# Fitting an antibody to ribosomal protein bS20

How does an antibody grip a surface where greasy side chains lie among charged ones? This site on the small ribosomal subunit protein bS20 of Prochlorococcus marinus is mostly helical, and it mixes leucine, valine, methionine and phenylalanine with lysines, asparagines and two adjacent acids. Burying nonpolar surface is generally favorable, but stripping water from the polar groups beside it has a cost.

Target sequence: MANNKSAKKRIQIAERNRLNNKSYKSTVRTLTKKTLENCEKYKKEPNEDNMNLVKTSLNKAFSLIDKAVKKNVLHKNNGANKKSKINKFVKTALNIK

Starting antibody Fv: VH: QVQLVQSGAEVKKPGASVKVSCKASGYTFLDADINWMRQAPGQGLEWMGWIIPYYDFIKYADKFQGRVTFTLDTSISTAYMELSRLRSDDTAVYYCARAIEERQGALDYWGQGTLVTVSS VL: DVVMTQSPLSLPVTLGQPASISCRSSQSLVDSDGDNLLHWYLQKPGQSPQLLIYKASNRFSGVPDRFSGSGSGTDFTLKISRVEAEDVGVYYCMQNYYAQYTFGQGTKLEIK

The two are predicted to dock like this:
């Protein structure tokens, strides 16, 4: 029978994993929307300020996806698919290759 | 130290293509952008576009859209520029140069240049 | 495209004397942080260009302090307080605030 410290640690790990998974999905969705909004700004005014907005939001989204895969919150195939989808949206929206 | 080493001089006939390589060393290849420029004999510098290795995002200068292609081989930290349907007025020295965010895209290190001569 | 206009195009200077090169942009180069995305390069005879000044006024590593840059918005100046023989070459300004990057025509500095 596990002691109280071991059981409490397992409970803390399970709760953290649940919160991380829920926070990850919500945050990825938000950063994706922000990235698309920044793409629209760049289309209207194609300058360095607006490209930096796109890159900043895109960097945050990719960093979060990579972290989620590393922590097994997200399967690596799902992470790769999400990154590929976001990249395609950005390239299409910015009319770049 | 940061270094960009380009491929050697080339002589081409009109209508051909040329592919210039730019091998980077002394920094993390994915952390910086590569820009391409050219300079015709006795003329000024002309920007051809950039590539962001981390995202594989590419911007071409409008003048070269449809004739130029940028590619990468990240396994050997190398960028490539290919210019197709060459004309005599494409005779120039072609340069690659690095840009980093800390200097807001200033071209801080340049390759040695690659002379491309297009003649009948 | 943003047009970058340099003046003069040819600049003969006596050794030890000051030199000044103007660069004018057809549109403002100030970003949302107040930085001017205007950069200066020197191409010495037979060499690749080298960065001198970035963001209008910041000297790149290893550039002597006799080089200084100033200006904001559309009007920019590169100054050399005392010209040396090694300063001979063609000076270019470049903007990268807009998506199509553009260079000035170049200013050829020569010793009289």
């Amino acid at each position: 029978m596990a002691n109280n410290k071991s059981a409490k640690k397992r409970i803390q790990i399970a709760e953290r994993n649940r919160l991380n998974n829920k926070s990850y999905k919500s945050t990825v969705r938000t950063l994706t929307k922000k990235t698309l909004e920044n793409c629209e700004k760049y289309k209207k005014e194609p300058n360095e300020d607006n490209m930096n907005l796109v890159k900043t939001s895109l960097n945050k989204a990719f960093s979060l996806i990579d972290k989620a895969v590393k922590k097994n919150v997200l399967h690596k195939n799902n992470g790769a698919n999400k990154k590929s989808k976001i990249n395609k949206f950005v390239k299409t929206a910015l009319n770049i290759k | 130290q940061v270094q960009l080493v380009q491929s050697g001089a080339e002589v081409k006939k009109p209508g051909a293509s040329v592919k210039v390589s730019c091998k980077a060393s002394g920094y993390t290849f994915l952390d910086a952008d590569i820009n391409w420029m050219r300079q015709a004999p006795g003329q000024g510098l002309e920007w051809m576009g950039w590539i962001i290795p981390y995202y594989d995002f590419i911007k071409y200068a409008d003048k070269f859209q449809g004739r130029v292609t940028f590619t990468l081989d990240t396994s050997i930290s190398t960028a490539y520029m290919e210019l197709s349907r060459l004309r005599s007025d494409d005779t120039a020295v072609y340069y690659c140069a690095r840009a980093i965010e800390e200097r807001q895209g200033a071209l801080d290190y340049w390759g040695q240049g690659t002379l491309v001569t297009v003649s009948s | 495209d943003v047009v970058m206009t340099q003046s003069p195009l040819s600049l003969p200077v006596t050794l030890g004397q000051p030199a000044s090169i103007s660069c004018r942009s057809s549109q403002s180069l100030v970003d949302s942080d107040g930085d001017n995305l205007l950069h200066w390069y020197l191409q010495k005879p037979g060499q690749s260009p080298q960065l001198l000044i970035y963001k209008a006024s910041n000297r790149f590593s290893g550039v002597p302090d006799r080089f200084s840059g100033s200006g904001s918005g559309t009007d920019f100046t590169l100054k050399i307080s005392r010209v040396e023989a090694e300063d001979v070459g063609v000076y270019y300004c470049m903007q990268n605030y807009y998506a199509q990057y553009t260079f000035g025509q170049g200013t050829k500095l020569e010793i009289k």

Every structure and binding effect here comes from computation, not measurement. HC and LC mark the antibody's heavy and light chains, and numbering is sequential along each chain. Each mutant is made from, and compared with, the working design, the best one so far.

At the start, HC Y55 and HC F57 in CDR-H2 cover a nonpolar patch around target L58. LC Y97 and LC A99 in CDR-L3 lie along target P46 to D49.

## HC I to F at position 58, LC A to E at position 99

Modeling suggests that, with phenylalanine at HC 58 and glutamate at LC 99, the antibody loses a great deal of affinity. Beforehand, HC I58 rests against target K97, and LC A99 touches target P46 and shares a backbone hydrogen bond with it. The mutant cannot be placed reliably on the target, so neither mutation can be singled out. The starting design stays.

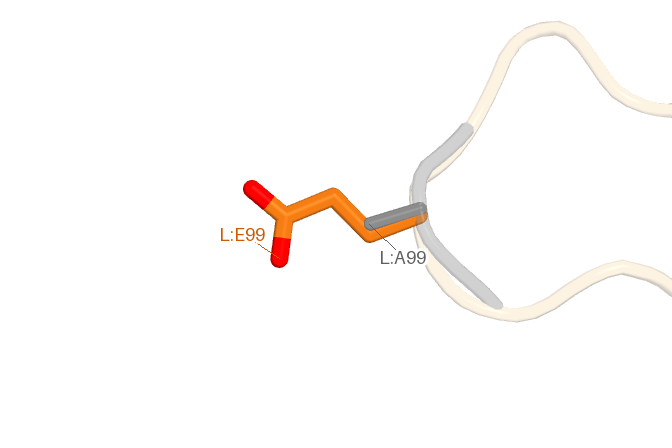
LC A to E at position 99, with the old binder laid onto the new pose, shows the old side chain in gray and the new in orange, with no target residue (blue in close-ups) near enough to draw. These views use one predicted model apiece and draw its polar contacts as dashes; the text goes by what most predictions agree on, which may be fewer bonds.

## HC F to W at position 57, LC N to S at position 96

What tryptophan at HC 57 and serine at LC 96 produce is tighter predicted binding. HC F57 contacts target L58, N87, V90, K91 and I96. The larger indole also reaches target M51, K55 and L94, and hydrogen-bonds to N87. LC 96 only grazes target E48 either way. The contacts suggest a role for tryptophan, but the mutations are not tested separately. Both enter the working design.

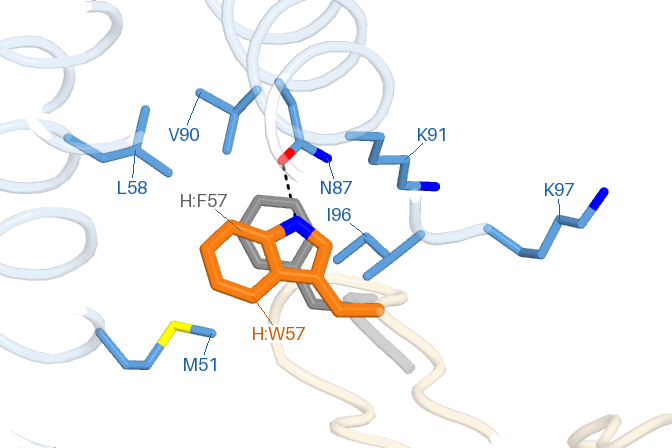
HC F to W at position 57 is shown with target M51, L58, N87, V90, K91 and I96.

## HC I to Y at position 58

The predicted effect of tyrosine at HC 58 on binding is negative. Both residues lie against target K97 and form a backbone hydrogen bond with it, so the local contacts do not explain the loss. Elsewhere, new hydrogen bonds appear, but HC W50 leaves target M51 and HC D56 loses its salt bridge to target K91. The ring may shift the loop. HC I58 stays.

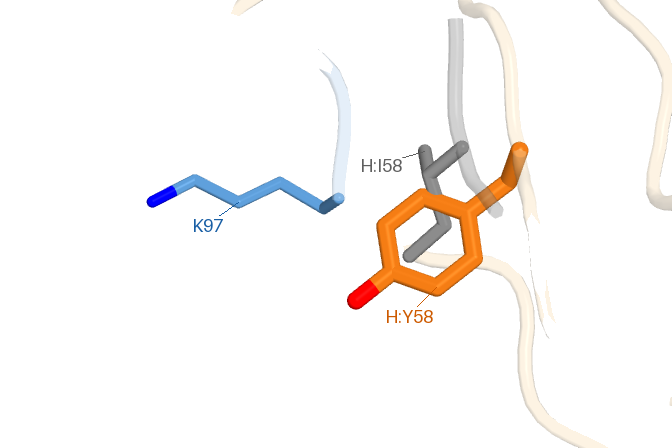
HC I to Y at position 58 is shown beside target K97.

## LC A to Y at position 99

With tyrosine at LC 99, predicted affinity is sharply down. Alanine fits against target P46, backbone bonded to backbone, whereas the mutant has no dependable binding pose. Since this is the only mutation, a reasonable inference is that such a close approach leaves little room for a large side chain. LC A99 stays.

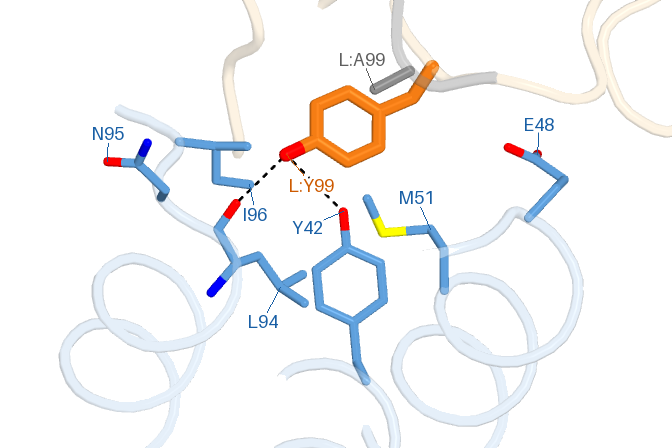
LC A to Y at position 99 is shown with the old binder laid onto the new pose, near target Y42, E48, M51, L94, N95 and I96.

## HC Y to V at position 55

Binding after valine replaces HC Y55 is predicted to be greatly reduced. Tyrosine lies against target K55 and L58 and hydrogen-bonds to target N59. Valine keeps only the backbone hydrogen bond to target N87, and neighboring HC W57 and I58 lose some packing too. A short, branched side chain probably cannot replace the ring's reach or its hydroxyl. HC Y55 stays.

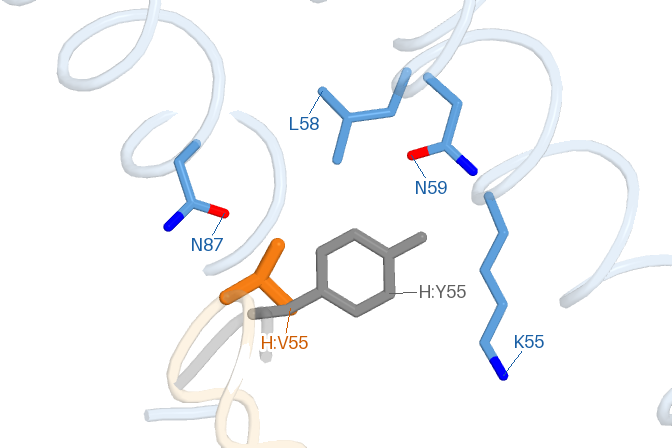
HC Y to V at position 55 is shown with target K55, L58, N59 and N87.

## LC D to S at position 31

Should the antibody carry serine at LC 31, its affinity is expected to rise. The aspartate in CDR-L1 sits close to target D49, putting two negative charges together. Serine makes only glancing contact there, so the gain probably comes from relieving repulsion. The mutation joins the working design.

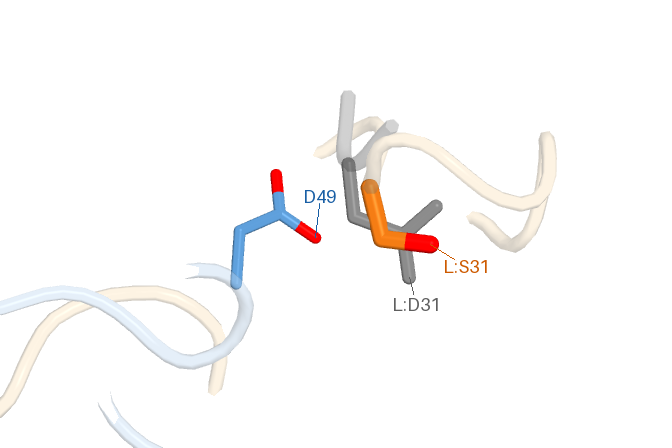
LC D to S at position 31 is shown beside target D49.

## HC K to I at position 59

Modeling suggests that, with isoleucine at HC 59, the antibody retains about the same affinity. Lysine brushes target Y42, and isoleucine brushes both Y42 and I96. Neither seems to contribute much, and nearby contacts show both gains and losses. The working design keeps lysine.

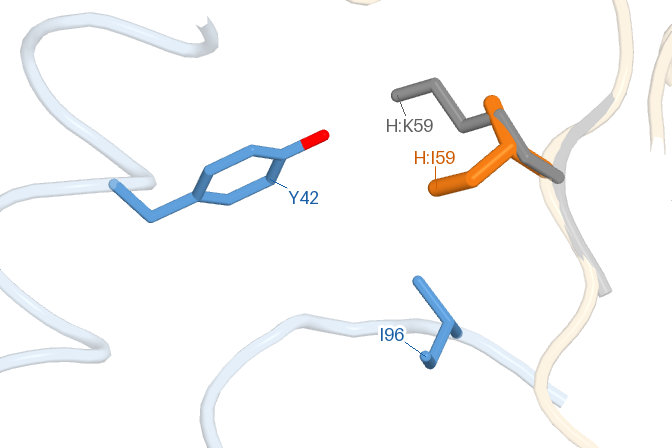
HC K to I at position 59 is shown with target Y42 and I96.

## HC L to T at position 30, HC Y to K at position 54

Threonine at HC 30 and lysine at HC 54 produce essentially unaltered binding in the model. HC 30 has no lasting target contact in either form, and HC 54 trades a faint touch on target F62 for one on N59. Both positions appear peripheral, although neighboring residues lose a few contacts. Neither mutation is kept.

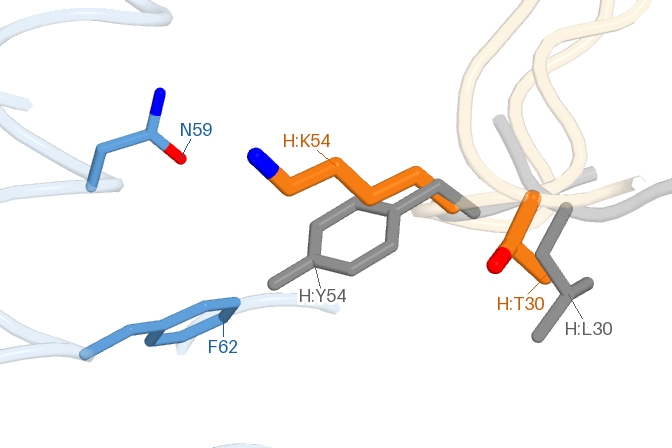
HC Y to K at position 54 and L to T at position 30 are shown with target N59 and F62.

## LC Y to F at position 97

The computed effect of phenylalanine at LC 97 on binding is negative. The ring still covers target N47, E48 and D49, and the backbone bond to E48 survives. The hydrogen bond to target D49 disappears with the hydroxyl, however, and LC A99 loses its packing against target P46. This suggests that the covered acid benefits from a polar partner. LC Y97 stays.

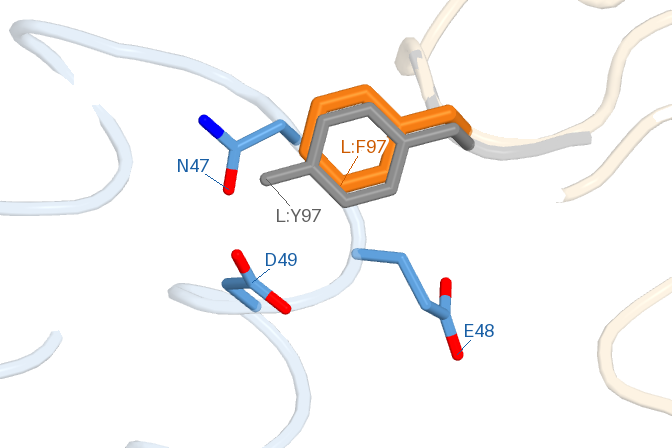
LC Y to F at position 97 is shown with target N47, E48 and D49.

## LC S to K at position 31, LC Y to K at position 97

With lysines at LC 31 and LC 97, predicted affinity is roughly flat. LC K97 keeps the contact with target N47 and the backbone bond to E48, but loses tyrosine's packing against both acids and its hydrogen bond to D49. Meanwhile, LC K31 reaches both acids and forms a salt bridge with target D49. One lysine may make up for the other, though neither is tested alone. The pair is not kept.

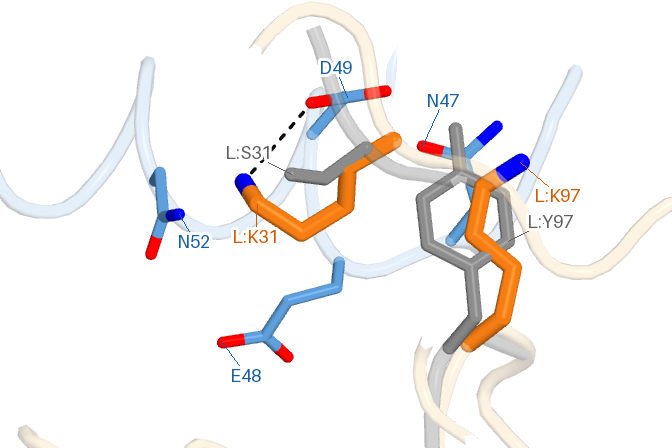
LC Y to K at position 97 and S to K at position 31 are shown with target N47, E48, D49 and N52.

## HC I to Q at position 58

Binding after glutamine replaces HC I58 is tentatively predicted to be unchanged. Glutamine gives up the packing and backbone bond with target K97 and only skims I96 and K97. Elsewhere, HC W57 picks up target V54 and LC A99 picks up target Y42. Isoleucine's contacts therefore look replaceable, but the working design keeps it.

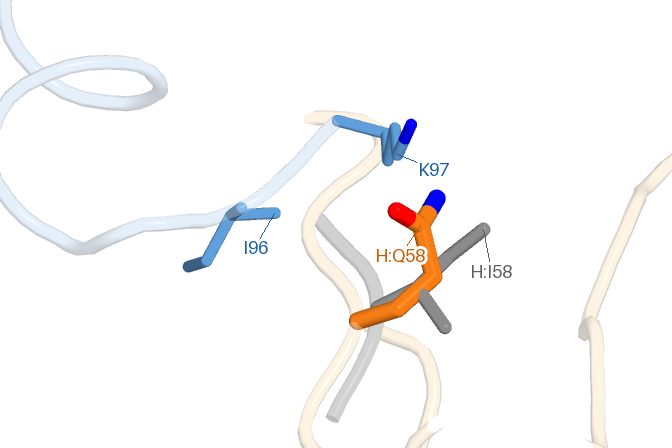
HC I to Q at position 58 is shown with target I96 and K97.

## HC W to Y at position 57

Should the antibody carry tyrosine at HC 57, its affinity is expected to fall. Tyrosine still hydrogen-bonds to target N87 and contacts V90, K91 and L94, but it loses target M51, K55, L58 and I96. The hydrogen bond alone is apparently not enough, and the breadth of the indole seems to matter. HC W57 stays.

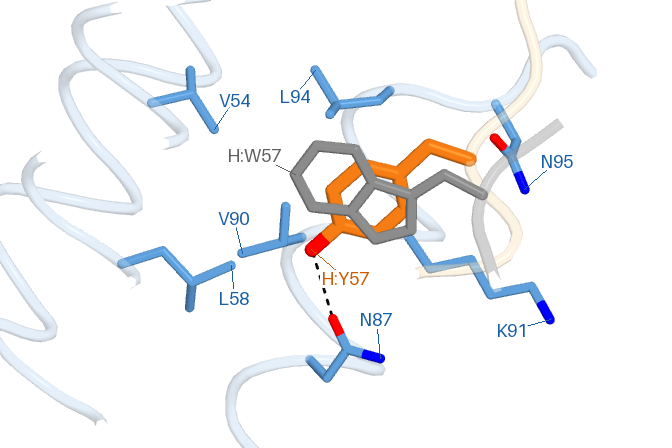
HC W to Y at position 57 is shown with target V54, L58, N87, V90, K91 and L94.

## LC Y to I at position 98, LC A to W at position 99

Modeling suggests that, with isoleucine at LC 98 and tryptophan at LC 99, the antibody loses much of its affinity. LC Y98 has only slight contact with target P46 and N47, while LC A99 sits snugly against P46. The mutant yields no trustworthy pose. Crowding at LC 99 would fit the glutamate and tyrosine results there, but the mutation at LC 98 may contribute. Neither is kept.

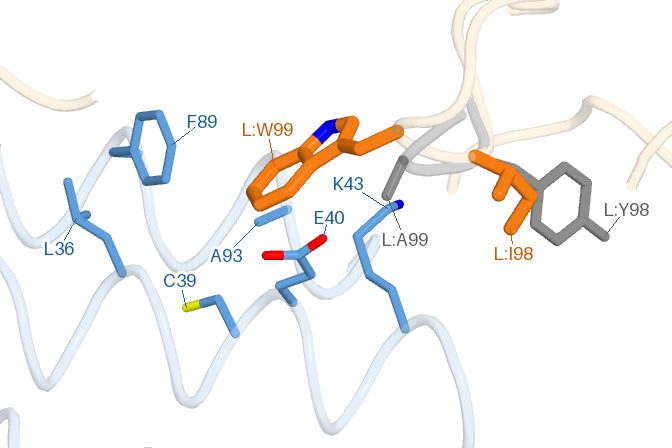
LC A to W at position 99 and Y to I at position 98 are shown with the old binder laid onto the new pose, near target L36, C39, E40, K43, F89 and A93.

## HC Q to R at position 104

What arginine at HC 104 produces is slightly tighter predicted binding. The glutamine in CDR-H3 hardly reaches target E48 and N52, whereas the longer, positive arginine forms a salt bridge with E48. The gain may be small because pairing charges also costs them some hydration. The mutation joins the working design.

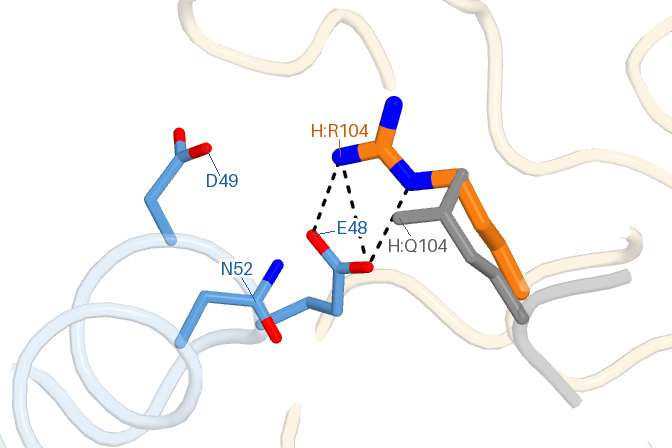
HC Q to R at position 104 is shown with target E48, D49 and N52.

## HC W to S at position 57

The predicted effect of serine at HC 57 on binding is negative. Of tryptophan's broad footprint, only the contact with target L94 remains. HC Y55 also loses its hydrogen bonds to target N59 and N87 and its packing against F62, so the indole may both cover the patch and steady its neighbor. HC W57 stays.

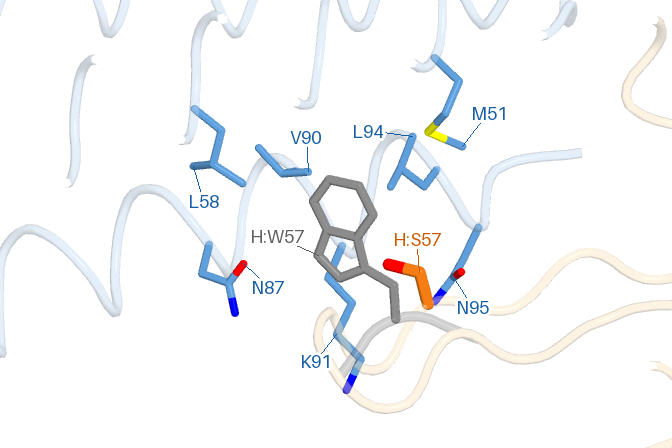
HC W to S at position 57 is shown with target M51, L58, N87, V90, K91 and L94.

## HC Y to Q at position 54

With glutamine at HC 54, computed affinity is about level. Tyrosine lightly touches target N59 and F62, and glutamine just grazes N59. LC D33 now lies near the like-charged target D49, without an evident net penalty. As the earlier lysine also suggests, HC 54 seems tolerant. The mutation is not kept.

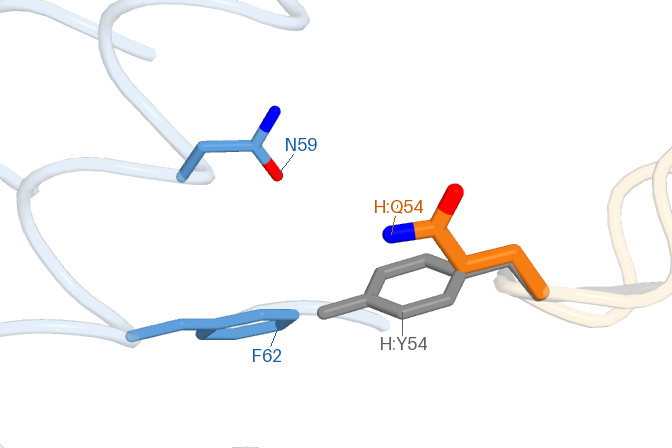
HC Y to Q at position 54 is shown with target N59 and F62.

## What this target wants from a binder

The best design overall carries HC F to W at position 57, HC Q to R at position 104, LC D to S at position 31 and LC N to S at position 96. It is predicted to bind far better than the start, and its interface is modeled with confidence.

Final sequence: VH: QVQLVQSGAEVKKPGASVKVSCKASGYTFLDADINWMRQAPGQGLEWMGWIIPYYDWIKYADKFQGRVTFTLDTSISTAYMELSRLRSDDTAVYYCARAIEERRGALDYWGQGTLVTVSS VL: DVVMTQSPLSLPVTLGQPASISCRSSQSLVSSDGDNLLHWYLQKPGQSPQLLIYKASNRFSGVPDRFSGSGSGTDFTLKISRVEAEDVGVYYCMQSYYAQYTFGQGTKLEIK

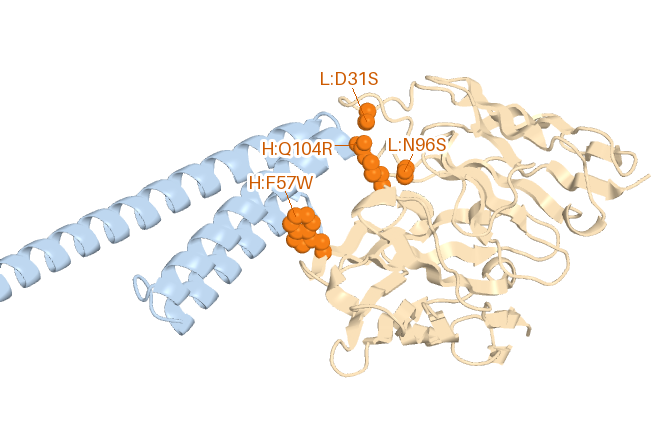
The whole final complex is shown with the target in pale blue, the antibody in pale orange and the side chains that differ from the start as orange spheres.

On the nonpolar helical patch, the predictions favor large aromatics that can also hydrogen-bond. Tryptophan at HC 57 spans target M51, L58, V90, L94 and I96 while bonding to N87. Tyrosine at HC 55 covers target L58 and F62 while bonding to N59. Smaller replacements fare worse at both positions.

Around target E48 and D49, the predictions favor polar or positive partners: tyrosine with its hydroxyl at LC 97, neutral serine at LC 31 and, for a slight gain, arginine at HC 104. Beside target P46 they favor a small alanine at LC 99, since every mutant with a larger residue there fares far worse.

HC 30, 54 and 59 appear tolerant of the substitutions tried, and HC 58 accepts isoleucine or glutamine. The predictions argue against an aromatic ring at HC 58, bulk at LC 99 and an acid at LC 31 facing target D49.